Scientist: The target is a DUF4262 domain-containing protein, with this sequence: MVPEDEIGPGFAYTIGLSHTHGASELAMFGLDVHAMHRMLNRLGAKSAAGTVLTEGQRHSDVADGHQVALRQVDLRWYRTFFGKAIGFYRRPPFPVSQVAWPDVDDRFHWEEQAEEGHRESQPQLWLPPSEHPVGTWTAEL

The starting design is a 63-residue minibinder: MLVPIVRMKGGLPVYISVERPDENGKLREVLRLNLENASEEERERRMEVFEERLEELAEEEQQ

Modelled complex:
Amino acid sequence: MVPEDEIGPGFAYTIGLSHTHGASELAMFGLDVHAMHRMLNRLGAKSAAGTVLTEGQRHSDVADGHQVALRQVDLRWYRTFFGKAIGFYRRPPFPVSQVAWPDVDDRFHWEEQAEEGHRESQPQLWLPPSEHPVGTWTAEL
Amino acid sequence: MLVPIVRMKGGLPVYISVERPDENGKLREVLRLNLENASEEERERRMEVFEERLEELAEEEQQ
Repeated sequence: MVPEDEIGPGFAYTIGLSHTHGASELAMFGLDVHAMHRMLNRLGAKSAAGTVLTEGQRHSDVADGHQVALRQVDLRWYRTFFGKAIGFYRRPPFPVSQVAWPDVDDRFHWEEQAEEGHRESQPQLWLPPSEHPVGTWTAEL
Repeated sequence: MLVPIVRMKGGLPVYISVERPDENGKLREVLRLNLENASEEERERRMEVFEERLEELAEEEQQ
């Protein structure tokens, strides 16, 4: 039962970092699903080894040749993207960080000079939904 | 740690896959949700069942 069409990009998120390590969960959007799985596991391993992952950090050992950036997800997006499964943790809300990836010139999708196509590749989940521009990830919201 | 992968179509989730490495490090799908062509009511029901199973898997990972 594989979807017929993979034109639209997907997203991935973690379950377990908050419970096991008291850390932020991670979410990543818009890349090949295997790449996102690999990068989230690399960041999760860093977190499990004691690295504290917080808003505004850049990490250069996660995506070959480029930095990824961590941005804290606004709680109002949780039901949209993370569902009831996140409620597994008995003390909601627990923190979630979006792991953003840059364009070929190391410009992130929220930056004014990022390529136009790149600006639609990922949502900006640190913004409240009421402030988020309409786009690929929010068109049906 | 679990890493659910959500695939989107037209801005809506249509497929969720949860994979875990086997003893050889190869990823194997252990839970799947397909919402393609489901009515709004059926999407809600399938999601509820999936989320309960996902919670069970997450608890197993914590042991």

Where do they meet?

Colleague: The binder's first strand pairs with a target strand, with backbone hydrogen bonds from binder L2, P4 and V6 to target I15, Y13 and F11. The binder's helix rests against target I15, H19, K84, A85 and F88. These structures and all effects on binding are computed, not measured at the bench.

Scientist: Does L2K weaken binding?

Colleague: Yes, predicted binding is far weaker, so the starting design remains the current lead. Binder L2 pairs with target I15, whereas the lysine mutant cannot be placed reliably. Lysine could make the same backbone bond, so its charged side chain is the likely problem.

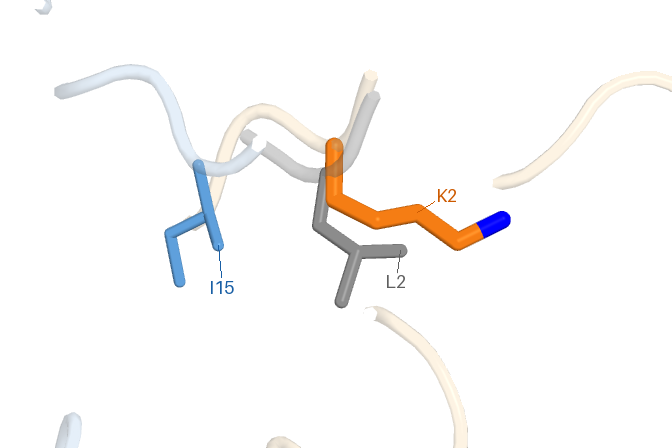
L2K beside target I15, with the old side chain gray, the new one orange and target residues blue. Dashes in these pictures mark polar contacts in a single prediction; some don't hold up in repeat predictions, and the text doesn't count them.

Scientist: Does the P21K mutant lose or gain affinity?

Colleague: It gains predicted affinity and becomes the current lead. Proline, in the binder's second strand, has no consistent target partner, while lysine reaches target N41. Binder E19 also gains a hydrogen bond to target H37, so part of the benefit may be indirect.

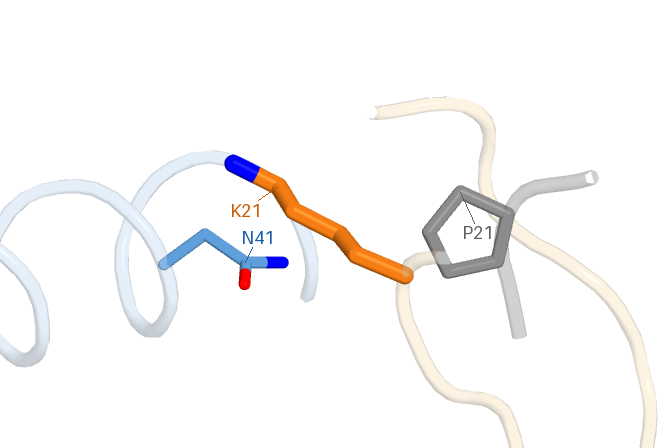
P21K beside target N41.

Scientist: Do R7I and Y15E together hurt binding?

Colleague: Yes, severely, in the prediction. Binder R7 lies against target E4, I7 and V33, and binder Y15 against target V2, but the mutant has no dependable placement. Removing a positive charge and adding a negative one may suit the target's acidic N-terminal stretch poorly.

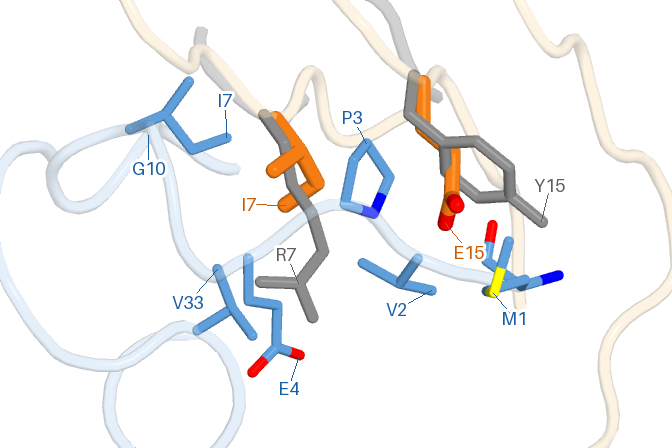
R7I and Y15E laid onto the earlier design's pose, near target V2, E4, I7 and V33.

Scientist: Does P4V with Y15M weaken binding?

Colleague: No, it strengthens modelled binding, and both mutations carry forward. Binder V4 keeps proline's backbone bond to target Y13 and its packing with Y13 and I15, while binder M15 lets go of target V2. Valine generally suits a strand better than proline, but either mutation could be responsible.

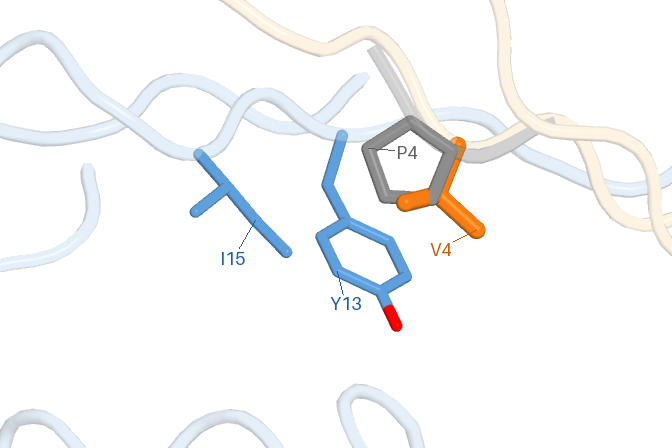
P4V beside target Y13 and I15.

Scientist: Is affinity lost or gained with M1L and L27Q?

Colleague: Predicted affinity is lost. Binder position 1 keeps target T14 and L17 but trades N41 for G16. In the binder's third strand, Q27 stays against target H37 and adds a hydrogen bond to it, so an extra bond does not guarantee a better design.

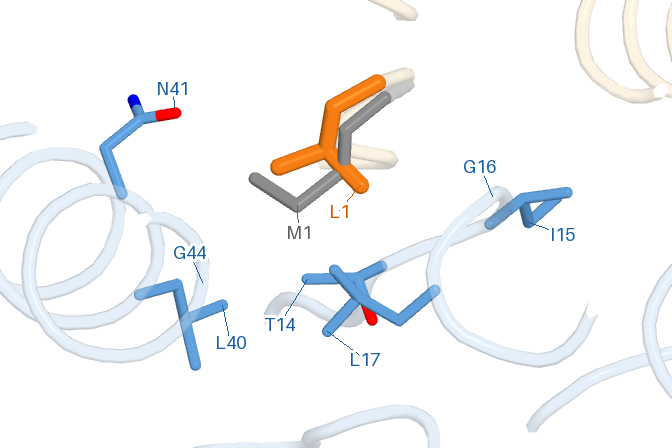
M1L among target T14, G16, L17 and N41.

Scientist: Do I5A and V6A hurt binding?

Colleague: No, computed binding is essentially unchanged, and the current lead stays. Binder A5 still meets target V33 and H37 and adds A12, while binder A6 retains the backbone bond and packing with target F11. Strand pairing may matter more here than side-chain bulk.

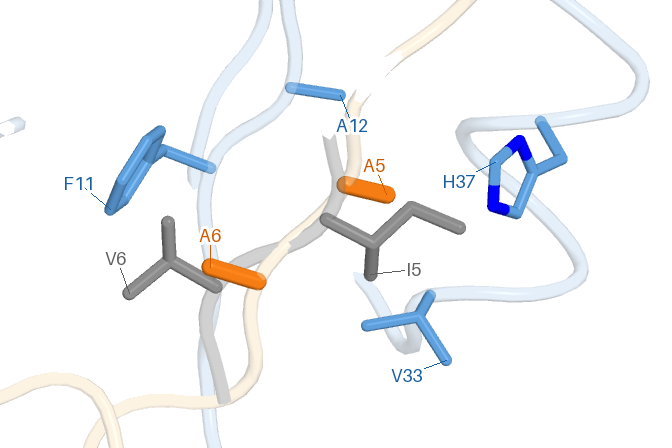
I5A and V6A beside target F11, A12, V33 and H37.

Scientist: Does L54F weaken binding?

Colleague: No, predicted binding looks unaffected, and leucine is retained. On the binder's helix, phenylalanine keeps leucine's contact with target I15 and adds K84. The ring seems to fit, though contacts gained elsewhere come with losses at binder M1, L2 and V3.

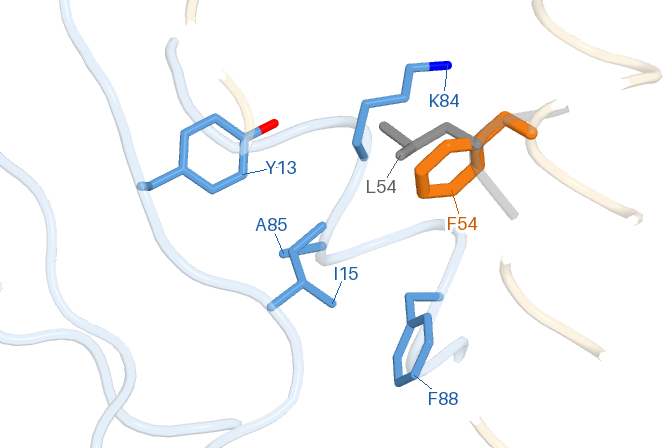
L54F near target Y13, I15, K84, A85 and F88.

Scientist: Does the mutant with E55K and A58P lose or gain affinity?

Colleague: It is predicted to lose affinity. Binder K55 reaches target F88, where glutamate has no lasting contact, but sits near the similarly charged target R90. Binder P58 loses alanine's light touch on target I15. Proline may also disturb the helix, though the two effects cannot be separated here.

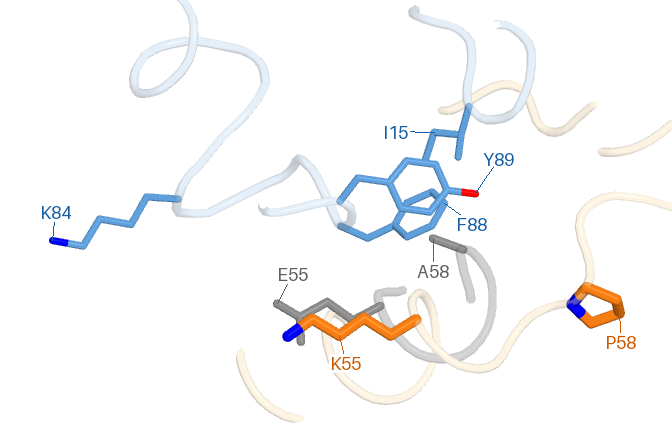
E55K and A58P near target I15, K84, F88 and Y89.

Scientist: Do L2V and L54S hurt binding?

Colleague: Yes, the expected loss is large. Binder V2 preserves the backbone bond and packing with target I15, but binder S54 leaves I15 and only grazes target I86. A small polar serine probably cannot replace leucine's hydrophobic packing, although valine may contribute to the loss.

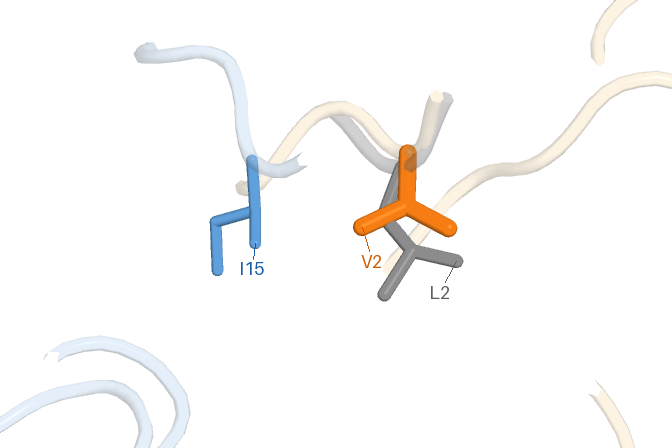
L2V beside target I15.

Scientist: Does L54I with E55D weaken binding?

Colleague: Yes, it is predicted to. Binder position 54 shifts from target I15 to I86, and binder D55 picks up target A85. Isoleucine and aspartate both favor helices less than the residues they replace, which might alter how this helix sits.

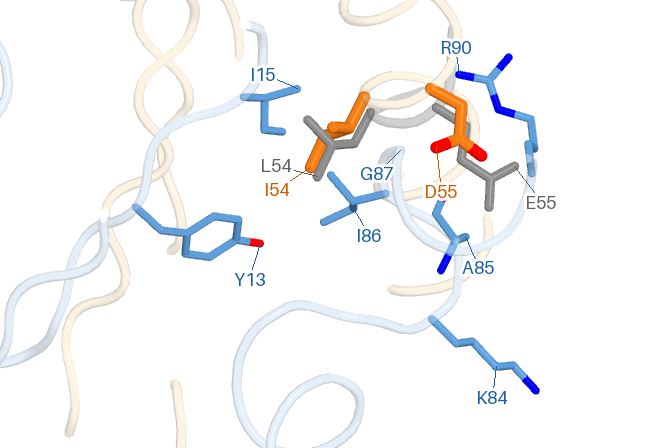
L54I and E55D near target I15, A85 and I86.

Scientist: With M1F and E55R, does affinity fall or rise?

Colleague: Modelled affinity falls. Binder F1 keeps target T14 and L17 and adds G16 and G44, but gives up N41. Binder R55 gains no packing and brings positive charge near target R90. This pair alone cannot show which change matters.

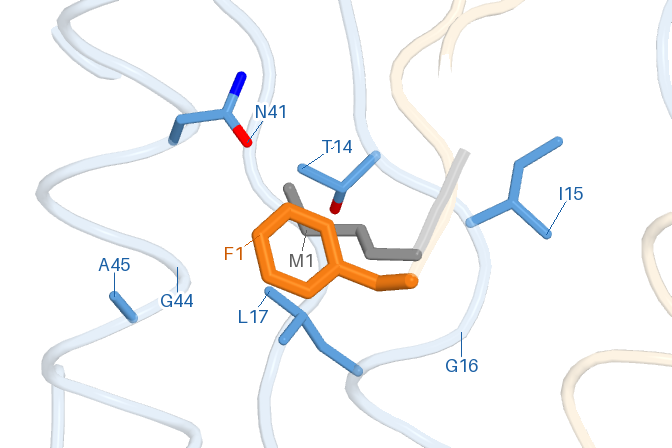
M1F among target T14, G16, L17, N41 and G44.

Scientist: Do L2I and A58M hurt binding?

Colleague: Yes, predicted binding suffers greatly. Binder I2 keeps the backbone bond to target I15 but loses the packing. Binder M58 reaches target K84 and F88, while binder L54 also loses target I15. The new contacts apparently cannot make up for looser packing around that residue.

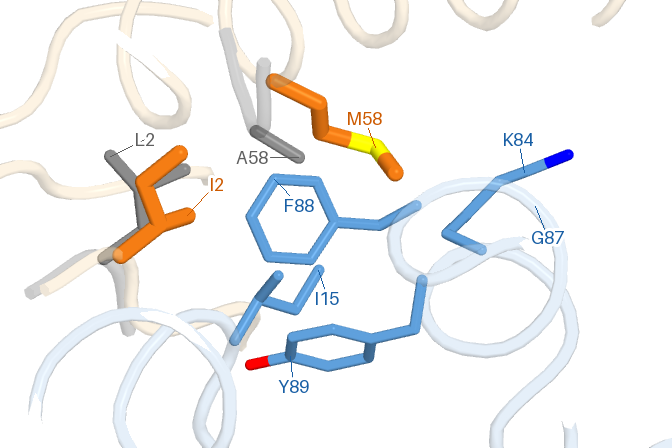
L2I and A58M near target I15, K84 and F88.

Scientist: Does I5M with Q62L weaken binding?

Colleague: No, computed binding strengthens, making this the current lead. Binder M5 meets target V33 and H37, as isoleucine does. Near the helix's end, binder L62 keeps glutamine's contact with target H19 and adds target G16, Y89 and a backbone hydrogen bond to H19. That suggests a useful hydrophobic anchor, though neither mutation is isolated.

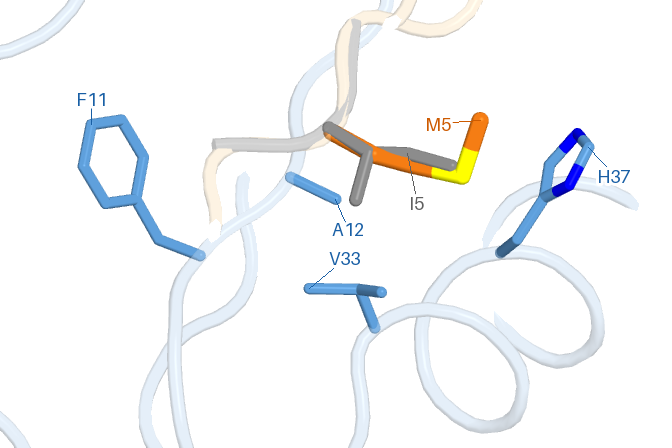
I5M beside target F11, A12, V33 and H37.

Scientist: Does E61D lose or gain affinity against the current lead?

Colleague: It loses predicted affinity. Binder E61 brushes target I15 and G16, and the shorter aspartate holds neither. Binder L2 also stops packing against target I15, and binder L62 against target Y89, so a marginal residue may support other contacts.

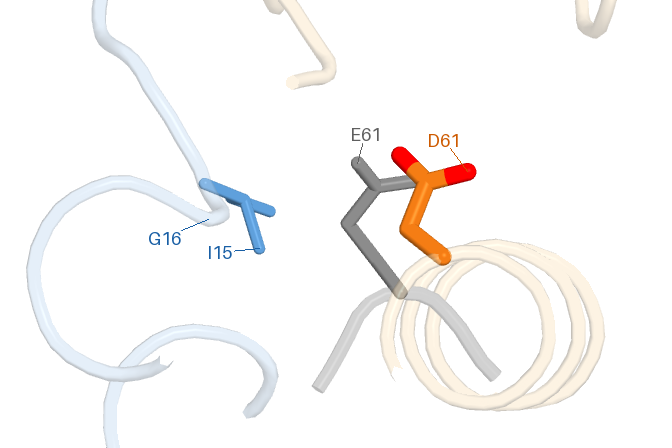
E61D near target I15 and G16.

Scientist: Does L54I alone hurt binding?

Colleague: Yes, it hurts modelled binding. Binder L54 nestles against target I15 and A85, whereas isoleucine only skims those two and I86. The side chains are equal in size, so branching next to the backbone is the likely drawback.

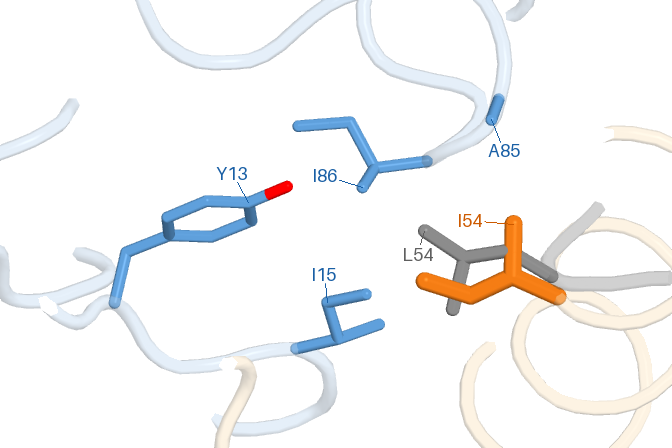
L54I near target Y13, I15, A85 and I86.

Scientist: Do M1Y and V3I weaken binding?

Colleague: Yes, according to the prediction. Binder Y1 keeps target T14 and L17, adds G16, and replaces packing against N41 with a hydrogen bond. Binder I3 meets target H37 just as valine does. These contacts do not clearly explain the loss.

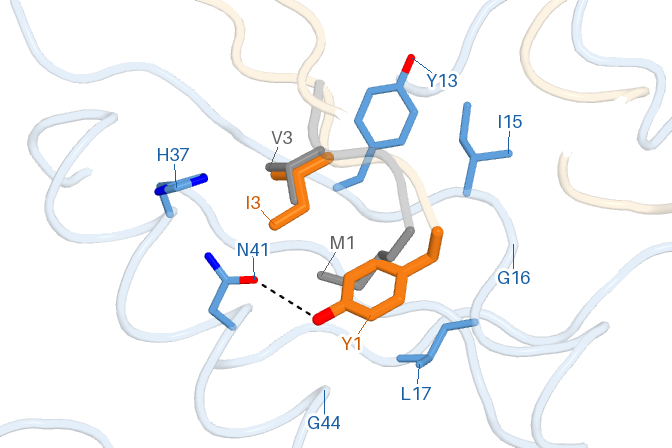
M1Y and V3I near target G16, L17, H37 and N41.

Scientist: Is affinity lost or gained with M8V and L62E?

Colleague: A loss is expected. Binder M8 lies against target F11, while valine only grazes target G8, P9, G10 and W137. Binder E62 exchanges leucine's contacts with target G16, H19 and Y89 for a salt bridge to R90, which seemingly does not repay the packing lost at both positions.

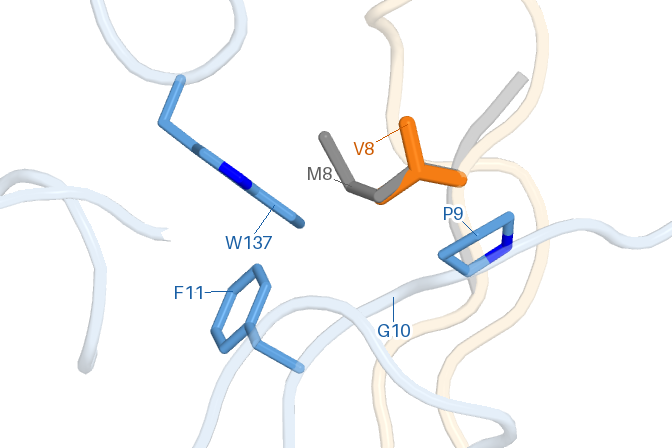
M8V near target P9, G10, F11 and W137.

Scientist: Does E55R alone hurt binding?

Colleague: No, predicted binding is essentially unchanged, and glutamate stays. Arginine drops binder E55's contact with target F88, which therefore seems dispensable. This points toward M1F as the cause of the earlier paired loss, although the surrounding sequence differs.

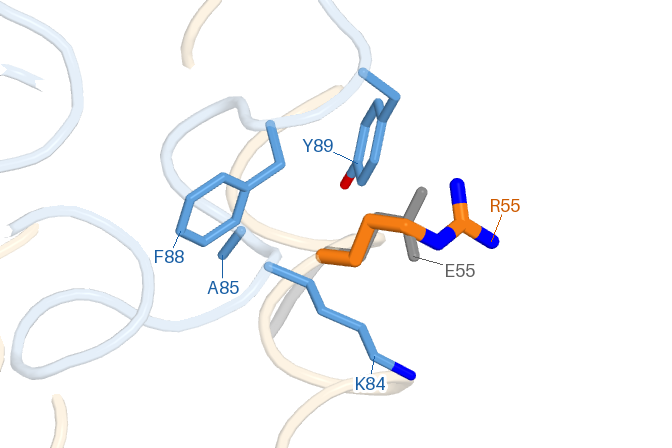
E55R near target K84, A85, F88 and Y89.

Scientist: Which design is best overall?

Colleague: The one carrying P4V, I5M, Y15M, P21K and Q62L. It is predicted to bind far better than the start, with a confidently modelled interface. Its sequence is: MLVVMVRMKGGLPVMISVERKDENGKLREVLRLNLENASEEERERRMEVFEERLEELAEEELQ

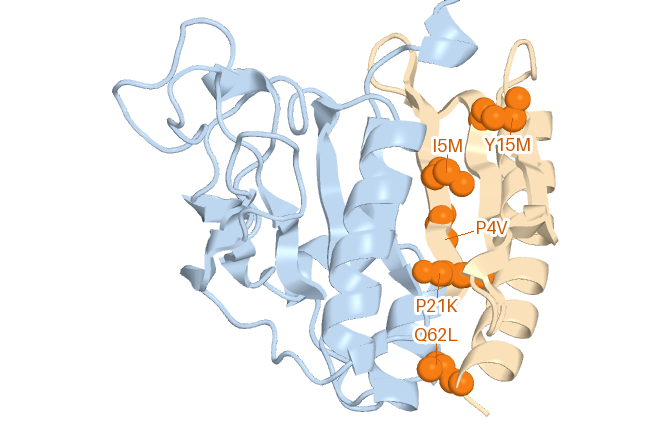
The final complex, with the target pale blue, the binder pale orange and side chains that differ from the start as orange spheres.

Scientist: What does this target want from a binder?

Colleague: The predictions favor a strand whose positions 2, 4 and 6 pair with target I15, Y13 and F11. Along the binder's strand, they favor leucine at 2, methionine at 1 against target T14, L17 and N41, and methionine at 8 against target F11, though the evidence for both methionines comes from paired mutations. Valine suits binder position 4, while 5 and 6 tolerate alanine. Lysine at binder position 21, reaching target N41, helps on its own.

On the binder's helix, they favor leucine or phenylalanine at 54 against target I15, glutamate over aspartate at 61, and probably alanine at 58 and leucine at 62, the latter beside target G16, H19 and Y89.

They disfavor lysine at binder position 2 and isoleucine at 54. With less certainty, because the mutations come in pairs, they also argue against valine or isoleucine at 2, serine at 54, proline or methionine at 58, glutamate at 62, and making the binder more negative near the target's acidic N-terminus.